The starting design was a 93-residue minibinder modelled against a HEPN domain-containing protein from Acidilobus. Every structure described here was computed, and every statement about binding was inferred from those models, with nothing measured.

Target sequence: MSLRYGEELLRSAEKHLKAGLYGISCYESRQAALSSLAMLGARSSHSLREAYAEAVKRGAPRDPQLPACLGVLDSLSIITSDACDDACSDELPGGYEASEATEEDAVKALECARVIIEYVRRALGVPSRPTR

Starting binder sequence: MKYAIGLASSSGELLIFVRNEEKGKSTLPVVIRNKKLKEKLKKLFGEEVFKLLDEGKYKESEKLAEEKYKNSKELREIFKKYKIKTPKFLKNQ

Folding the sequences together gives this model.
Amino acid sequence: MSLRYGEELLRSAEKHLKAGLYGISCYESRQAALSSLAMLGARSSHSLREAYAEAVKRGAPRDPQLPACLGVLDSLSIITSDACDDACSDELPGGYEASEATEEDAVKALECARVIIEYVRRALGVPSRPTR
Amino acid sequence: MKYAIGLASSSGELLIFVRNEEKGKSTLPVVIRNKKLKEKLKKLFGEEVFKLLDEGKYKESEKLAEEKYKNSKELREIFKKYKIKTPKFLKNQ
């Protein structure tokens, strides 16, 4: 997985935000951040805070901006169905309600994902290309 | 108050959400990663639903998806089996 994948997810999140699909945008922002942290050797798929802690243990720098953004994205409750017709044993959590997201929620999640992806870019030594 | 079932695709995943236009909200998705379930849902919702998504016609896609859901007992049974949240007015169809 590359930083390009995380950047593609961010672009998709922005597109969906503009279309009013705020929950989809939040999900994509979280996945972009998670996939980017994996570039630093983190293996956690359940918590961005754990993924960041793993990365730091492996030598990635600490960044005081990250804890708040990790918290924003970790607070998003995502329902995943891996179930199949015959062999599925997974259930969606009983009584679980899908969280509703507003535009403000999606904007915040997108901003946090950008912070995390820029952190990963710096940690890998990949330059930002703001002017071309 | 208006609720709509919607579909989206993101990085090969099928996402199911509910939009509430009156409140300016939409739900976080139910993410369908199981390949067999994803293909079954794609077949039941039909190609036009997904063509509209690819064209960025999200509201048109949602309207068609809602019609497919209302007219398919199998889709409704799948949503119940996997506890995919739906608006109350759709559950009573």

The binder laid its strands against target helices and the loops beside them. Its Ala8, Leu15, Phe17 and Pro29 gathered around target Ile24, with Leu15 and Pro29 also touching target Tyr27. Binder residues 25 to 28 ran along the target loop from Ala98 to Thr102, and binder Val31 made backbone hydrogen bonds with target Ile79 and Ser81. Each variant was compared with its parent, the best design up to that point.

## Variant 1: S26V

With S26V, predicted affinity rose. Ser26, in the binder's third strand, had hydrogen-bonded to the backbone of target Tyr22 and Gly23. Valine packed against target Leu21 and Tyr22 instead, while its own backbone bonded to Gly23 and kept the existing link to Ala101. Nearby, binder Asn20 gained a hydrogen bond to target Glu100, and binder Arg19 lost one to Ala19.

Valine's branched, nonpolar side chain favors an extended strand, so it probably both covered the neighboring target residues and steadied the backbone pairing. This variant became the parent.

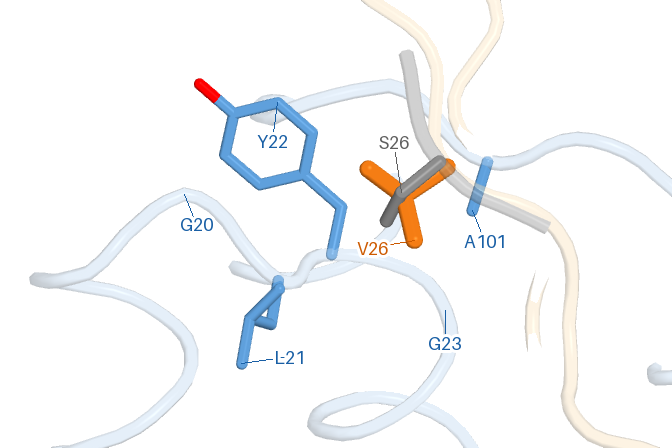
S26V near target Leu21, Tyr22, Gly23 and Ala101, with the old side chain in gray, the new one in orange and target residues in blue. The close-ups each come from a single predicted structure, whose polar contacts are dashed; the text counts only contacts that most of the models share.

## Variant 2: K88L

K88L scored level with the parent. Position 88 lies in the binder's fifth helix, and neither lysine nor leucine made lasting contact with the target. Binder Val30 lost its packing against target Ile79 at no evident cost. Added hydrophobicity has little to offer where there is no target surface to cover, and the change was not kept.

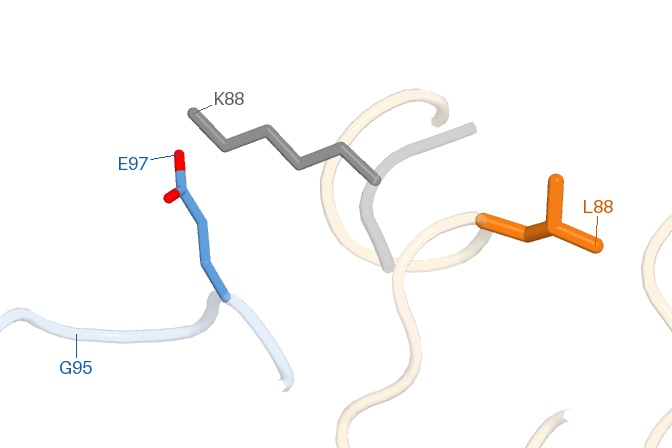
K88L on the binder, drawn with target Gly95 and Glu97.

## Variant 3: I32A/K83T

The I32A/K83T variant was far inferior by the score. In the parent, Ile32 in the fourth strand only grazed target Ser81, and Lys83 in a loop only grazed target Asp90. The variant could not be placed reliably on the target.

Such slight contacts do not explain the loss. Ile32 may have supported the binder's own fold next to the backbone bonds of Val31, but the effects of the two changes could not be separated. Both were discarded.

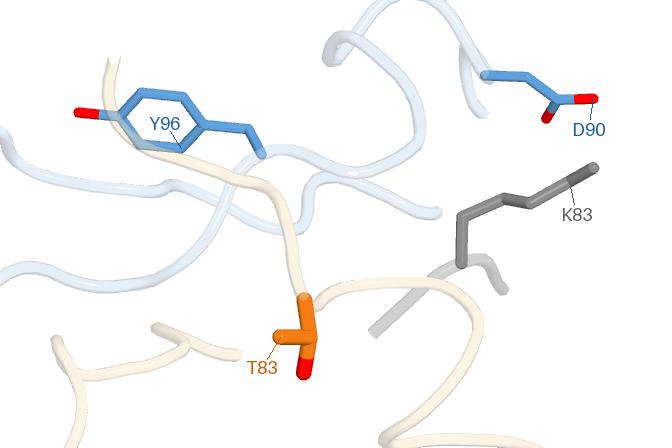
K83T near target Asp90 and Tyr96, with the variant laid onto the parent's pose.

## Variant 4: A8E

A8E was expected to be a much weaker binder. Ala8, in the first strand, had rested against target Ile24. Glutamate gave up that contact to pack against and hydrogen-bond with target His16, which binder Tyr58 no longer packed against. A salt bridge also formed between binder Lys25 and target Glu100.

The new polar contacts did not compensate. A long, charged side chain was probably a poor fit beside the hydrophobic cluster around Ile24, where burying a carboxylate would be costly. Alanine stayed.

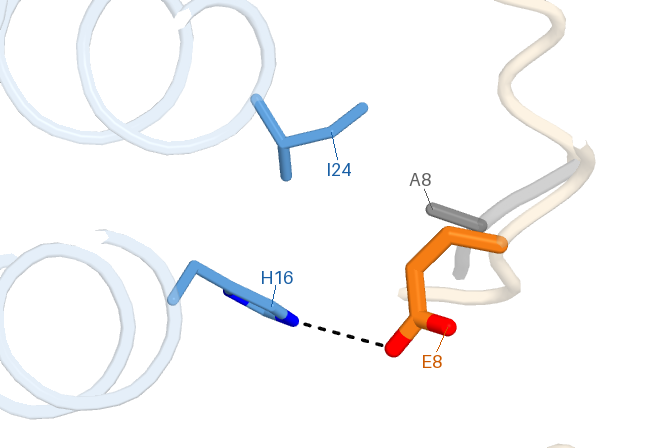
A8E with target His16 and Ile24.

## Variant 5: S11K

S11K left predicted affinity essentially unchanged. Ser11, in the loop between the first two strands, had touched target Tyr5. Lysine kept that contact, extended to Leu9 and formed a salt bridge with Glu8. Elsewhere, binder Lys83 paired with target Glu91.

Exposed salt bridges often yield little, because both charges are already well solvated and a flexible side chain must be held still. That may be why the richer contacts brought no advantage here, and the parent was retained.

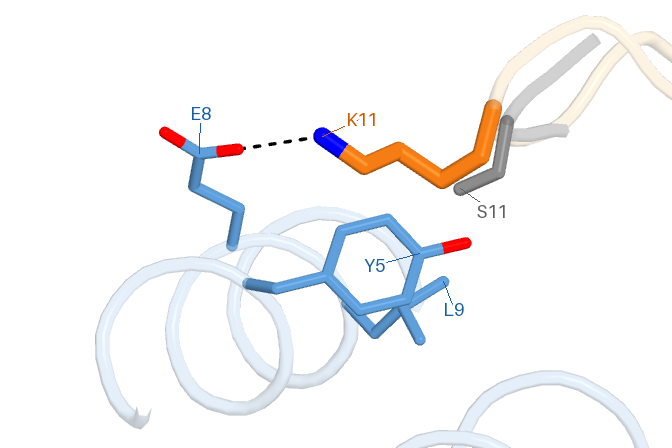
S11K beside target Tyr5, Glu8 and Leu9.

## Variant 6: L15A

Predicted affinity fell sharply with L15A. Leu15 projected from the second strand onto target Ile24 and Tyr27, and with alanine in its place the model found no dependable binding arrangement. A methyl group cannot span the distance that leucine does, so the change likely left a hollow in the middle of the hydrophobic contact. Leucine was kept.

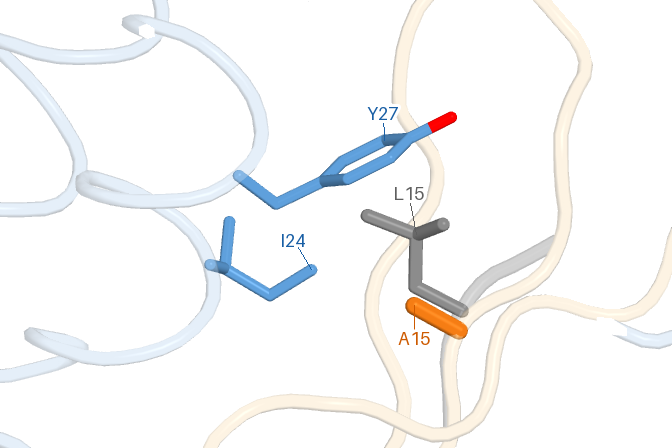
L15A facing target Ile24 and Tyr27.

## Variant 7: E13D

E13D was neither superior nor inferior by the score. Glu13, in the second strand, had hydrogen-bonded to target Tyr27. Aspartate carries the same charge on a shorter side chain and only brushed the tyrosine. Losing the bond without a penalty suggested that it contributed little, perhaps because water could replace it. The parent stood.

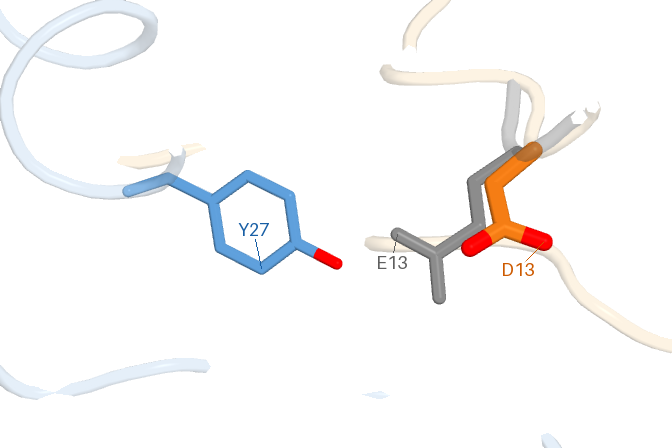
E13D next to target Tyr27.

## Variant 8: P87Q

P87Q scored below the parent. Neither residue at this loop position had a persistent contact with the target, although binder Val26 lost its packing against target Tyr22. Local contacts therefore offered no explanation. Proline restricts the backbone, and replacing it may have loosened the binder in a way that reached the interface. The change was dropped.

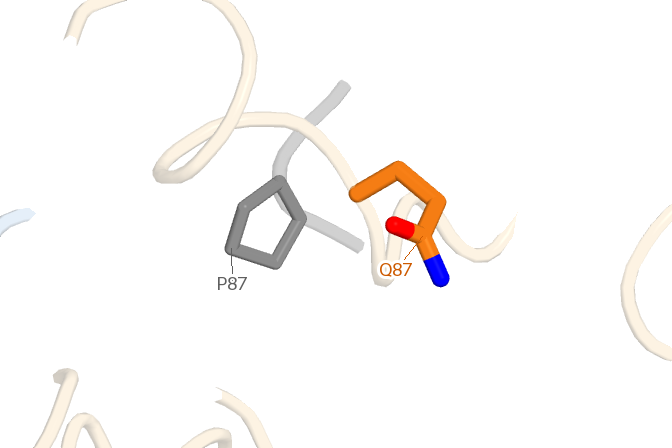
P87Q with the parent binder laid onto the variant's pose and no target residue close enough to be drawn.

## Variant 9: E13I

For E13I, the prediction was about the same as for the parent. Isoleucine could not make glutamate's hydrogen bond and made only glancing contact with target Tyr27, while binder Tyr82 picked up packing against target Asp85. Removing the charge at position 13 thus seemed harmless, but the nonpolar replacement found little to pack against. It was not adopted.

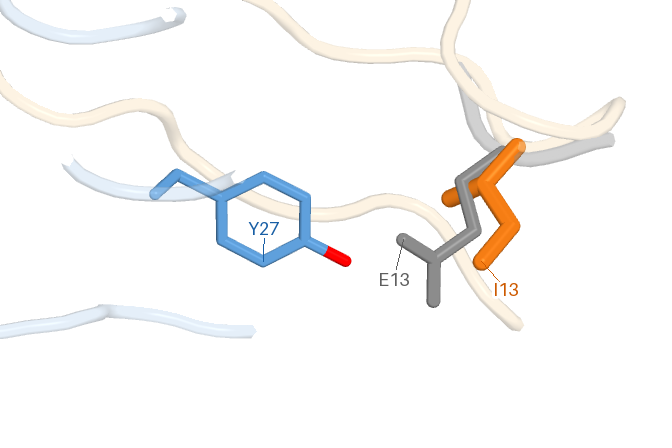
E13I alongside target Tyr27.

## Variant 10: V26A

V26A lowered predicted affinity by a wide margin. Alanine still touched target Leu21 and Tyr22 and kept the backbone bond to Ala101, but the backbone bond to Gly23 disappeared. Binder Asn20 also lost its bond to target Glu100. A restored bond from binder Arg19 to target Ala19 and a salt bridge from binder Lys25 to Glu100 did not offset this.

Valine had now outperformed both serine and alanine. Its bulk and strand preference, which both smaller residues lack, seemed to matter more than simply being nonpolar. Val26 remained.

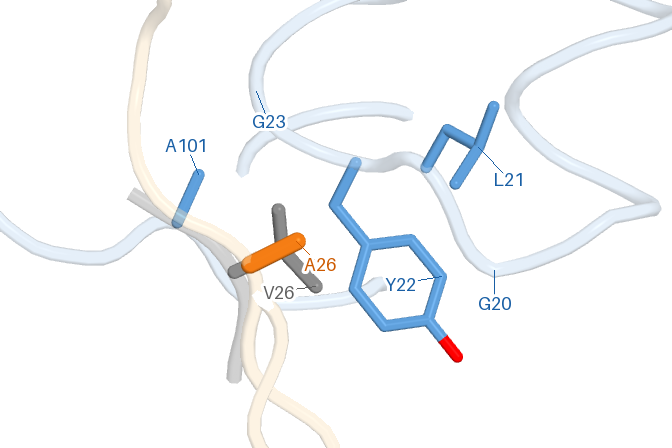
V26A among target Leu21, Tyr22, Gly23 and Ala101.

## Variant 11: S11K/F17Y

S11K/F17Y was expected to be a stronger binder than the parent. Lys11 again added contact with target Leu9 and a salt bridge with Glu8 to the packing on Tyr5. In the second strand, Tyr17 lay against target Leu21 and Ile24, just as phenylalanine had. Binder Thr27 gained contacts with target Ser99 and Glu100.

Since S11K alone had been neutral on the same parent, the gain appeared to need F17Y, either by itself or together with the lysine. Tyrosine preserves the aromatic ring and adds a hydroxyl that could suit a partly exposed edge, but no new hydrogen bond accounted for the result. Both changes were carried forward into the new parent.

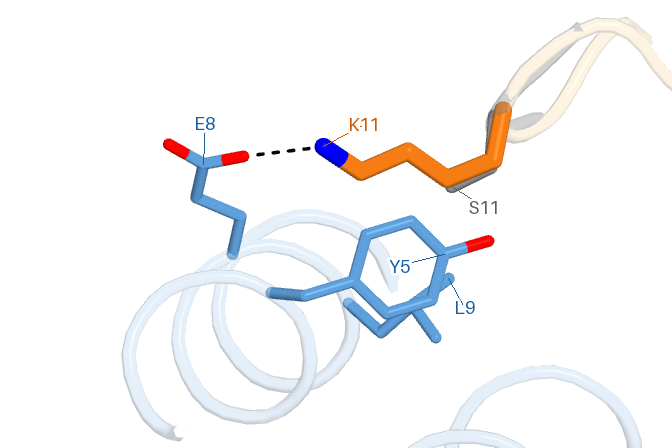
The S11K change of this variant, with target Tyr5, Glu8 and Leu9.

## Variant 12: T27V/L28Y

T27V/L28Y scored far below its new parent. Thr27, in the third strand, had lain along target Ala98, Ser99 and Glu100. Leu28, in the following loop, had nestled among target Gly23, Leu76, Ile78 and Ser99 and made a backbone bond to Ser99. After the changes, no trustworthy model of the complex emerged.

A rigid tyrosine ring may have crowded the site of Leu28, or threonine's hydroxyl may have been needed beside the polar loop. Neither change could be blamed individually, and neither was kept.

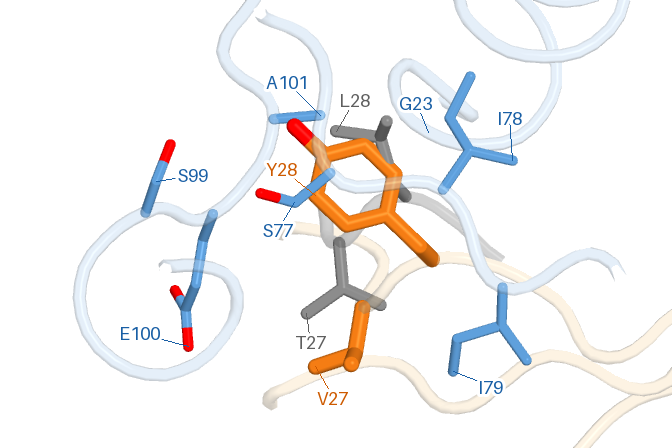
T27V/L28Y with target Gly23, Ser77 to Ile79 and Ser99 to Ala101.

## Variant 13: R19L/Y82V

R19L/Y82V brought a large fall in predicted affinity. Arg19, in the second strand, had hydrogen-bonded to the backbone of target Gly20, while Tyr82, in the fourth helix, lightly touched target Ser81, Cys84 and Asp85. Neither replacement stayed in contact, and the binder shifted. Its Val30 and Ile84 met target Tyr96, while its Val26 and Leu28 lost target Tyr22 and Ile78, respectively.

Leucine cannot make arginine's side-chain bond, and valine lacks tyrosine's reach, so either change might have unseated the binder. The pair was rejected.

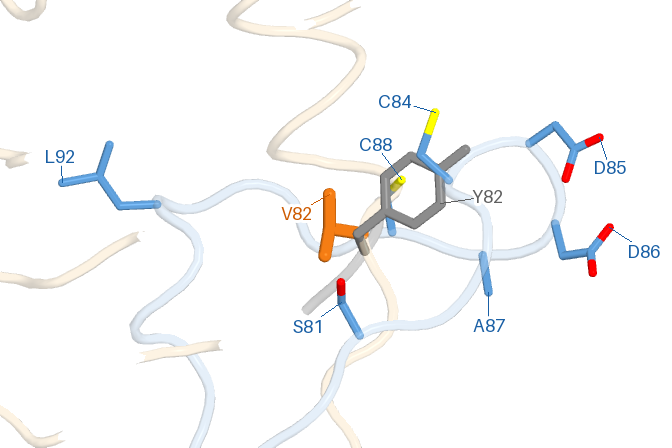
Y82V near target Ser81, Cys84 to Cys88 and Leu92.

## Variant 14: K25V

Predicted affinity held steady with K25V. At this third-strand position, valine packed against target Glu100, Ala101 and Thr102, as lysine had. Binder Lys23 formed a salt bridge with Glu100, and binder Thr27 lost its contacts with Ser99 and Glu100. The packing at position 25 apparently required neither a long side chain nor its charge, though Lys23 may have compensated. The parent kept its lysine.

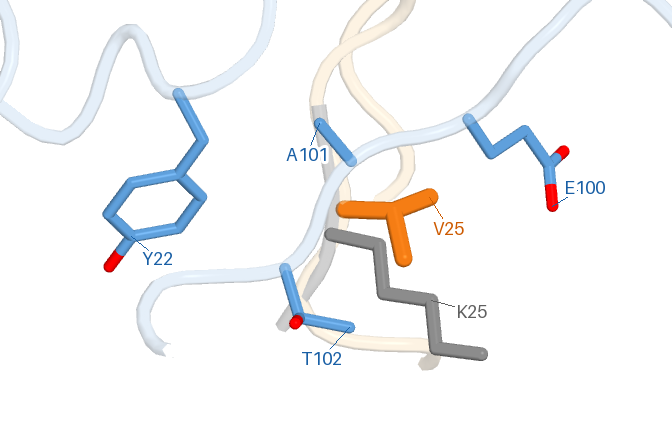
K25V with target Tyr22, Glu100, Ala101 and Thr102.

## Variant 15: E13F

E13F also scored on a par with the parent. Phenylalanine lost the hydrogen bond to target Tyr27 and only skimmed its ring. Binder Thr27 slipped from target Ser99 and Glu100, and binder Tyr58 stopped packing against target His16. With acidic, aliphatic and aromatic replacements all neutral, position 13 looked peripheral to the interface. Glutamate was left in place.

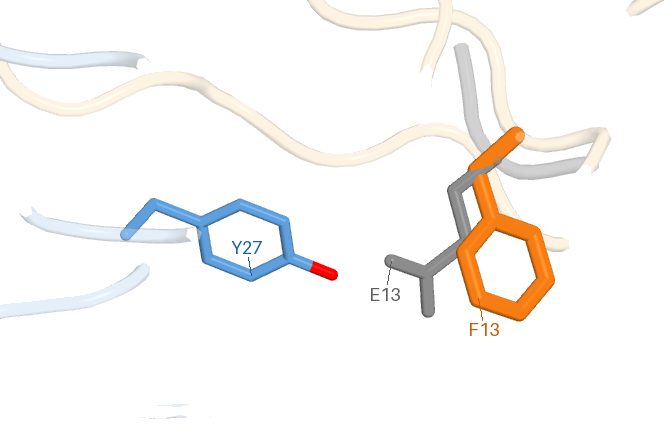
E13F near target Tyr27.

## Variant 16: L28R

L28R was expected to bind about as well as the parent. Arginine preserved leucine's packing and backbone bond, reached target Cys26, and hydrogen-bonded to the backbone of target Leu76, Ala98 and Ser99. Binder Val18 also met target Tyr96. However, binder Val30 lost target Ile79, and binder Val31 lost its backbone bonds to Ile79 and Ser81.

Arginine's flexible hydrocarbon stem probably stood in for leucine while its charged tip found backbone carbonyls. The gains there may have been cancelled by the loosened fourth strand, and the change was not taken up.

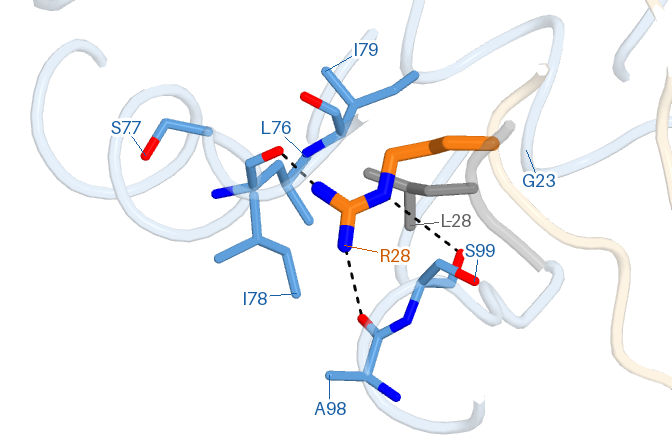
L28R surrounded by target Gly23, Leu76 to Ile79, Ala98 and Ser99.

## Variant 17: L15V

L15V was markedly inferior by the score. Valine still touched target Ile24 but no longer reached Tyr27. Binder Ala8 lost Ile24 as well, and binder Thr27 lost target Ser99 and Glu100. Together with the alanine result, this suggested that position 15 needed leucine's length to bridge Ile24 and Tyr27, and that hydrophobic character alone was insufficient. Leu15 was retained.

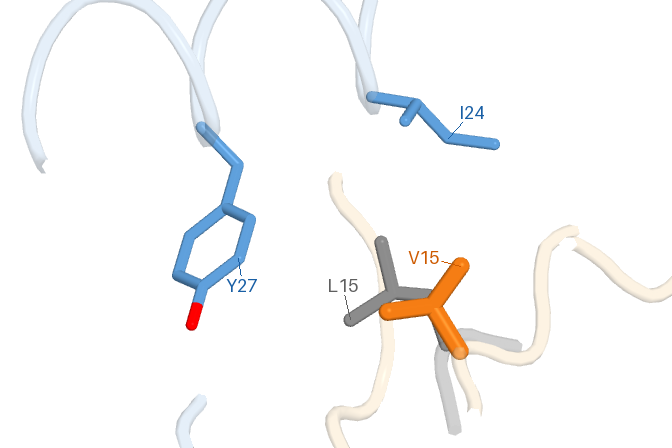
L15V opposite target Ile24 and Tyr27.

## Variant 18: T27L

With T27L, predicted affinity dropped steeply. Threonine had touched target Ala98, Ser99 and Glu100, whereas leucine touched only Glu100. Binder Val26 lost its backbone bond to target Gly23, and binder Arg19 lost its bond to Gly20. New packing between binder Pro29 and Gly23 did not make up for this.

Threonine is compact, polar and well suited to strands, and the larger leucine probably disturbed how this strand lay against the target. The change was discarded.

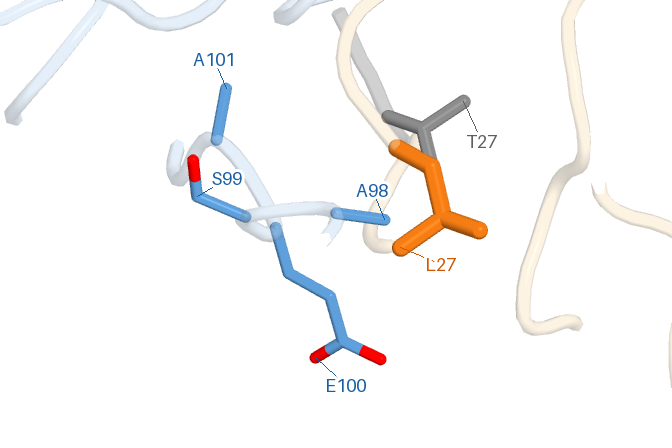
T27L along target Ala98, Ser99, Glu100 and Ala101.

## The final design

The best design was variant 11, which carried S11K/F17Y/S26V. It scored far above the starting design, and its interface was predicted with confidence.

Final binder sequence: MKYAIGLASSKGELLIYVRNEEKGKVTLPVVIRNKKLKEKLKKLFGEEVFKLLDEGKYKESEKLAEEKYKNSKELREIFKKYKIKTPKFLKNQ

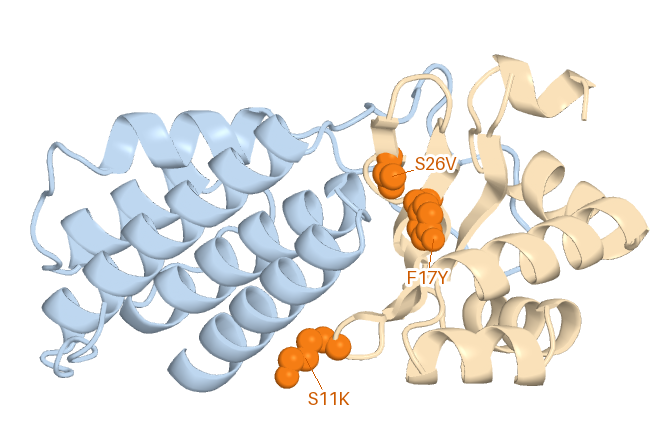
The final complex, with the target in pale blue, the binder in pale orange and the side chains that differ from the start as orange spheres.

## What the predictions favor

The predictions favored close nonpolar packing over target Leu21, Ile24 and Tyr27. On the binder, this meant a small alanine at position 8, a full-length leucine at 15 and an aromatic ring at 17, where tyrosine was preferred in the company of Lys11.

They also favored a well-seated strand beside target Gly23 and the loop from Ala98 to Thr102. Valine at binder position 26 and threonine at 27 suited this stretch, and position 28 accepted either leucine or arginine. Binder positions 13, 25 and 88 tolerated the replacements tried but gained nothing from them.

The changes to avoid were shortening Leu15 or Val26, placing glutamate at position 8, putting leucine at 27 and replacing Pro87 with glutamine. The pairs I32A/K83T, T27V/L28Y and R19L/Y82V were also strongly disfavored, although the responsible change in each remained unknown. Extra salt bridges and hydrogen bonds did not by themselves raise predicted affinity, which seemed to depend more on side chains that fitted the hydrophobic patch and preserved the backbone pairing.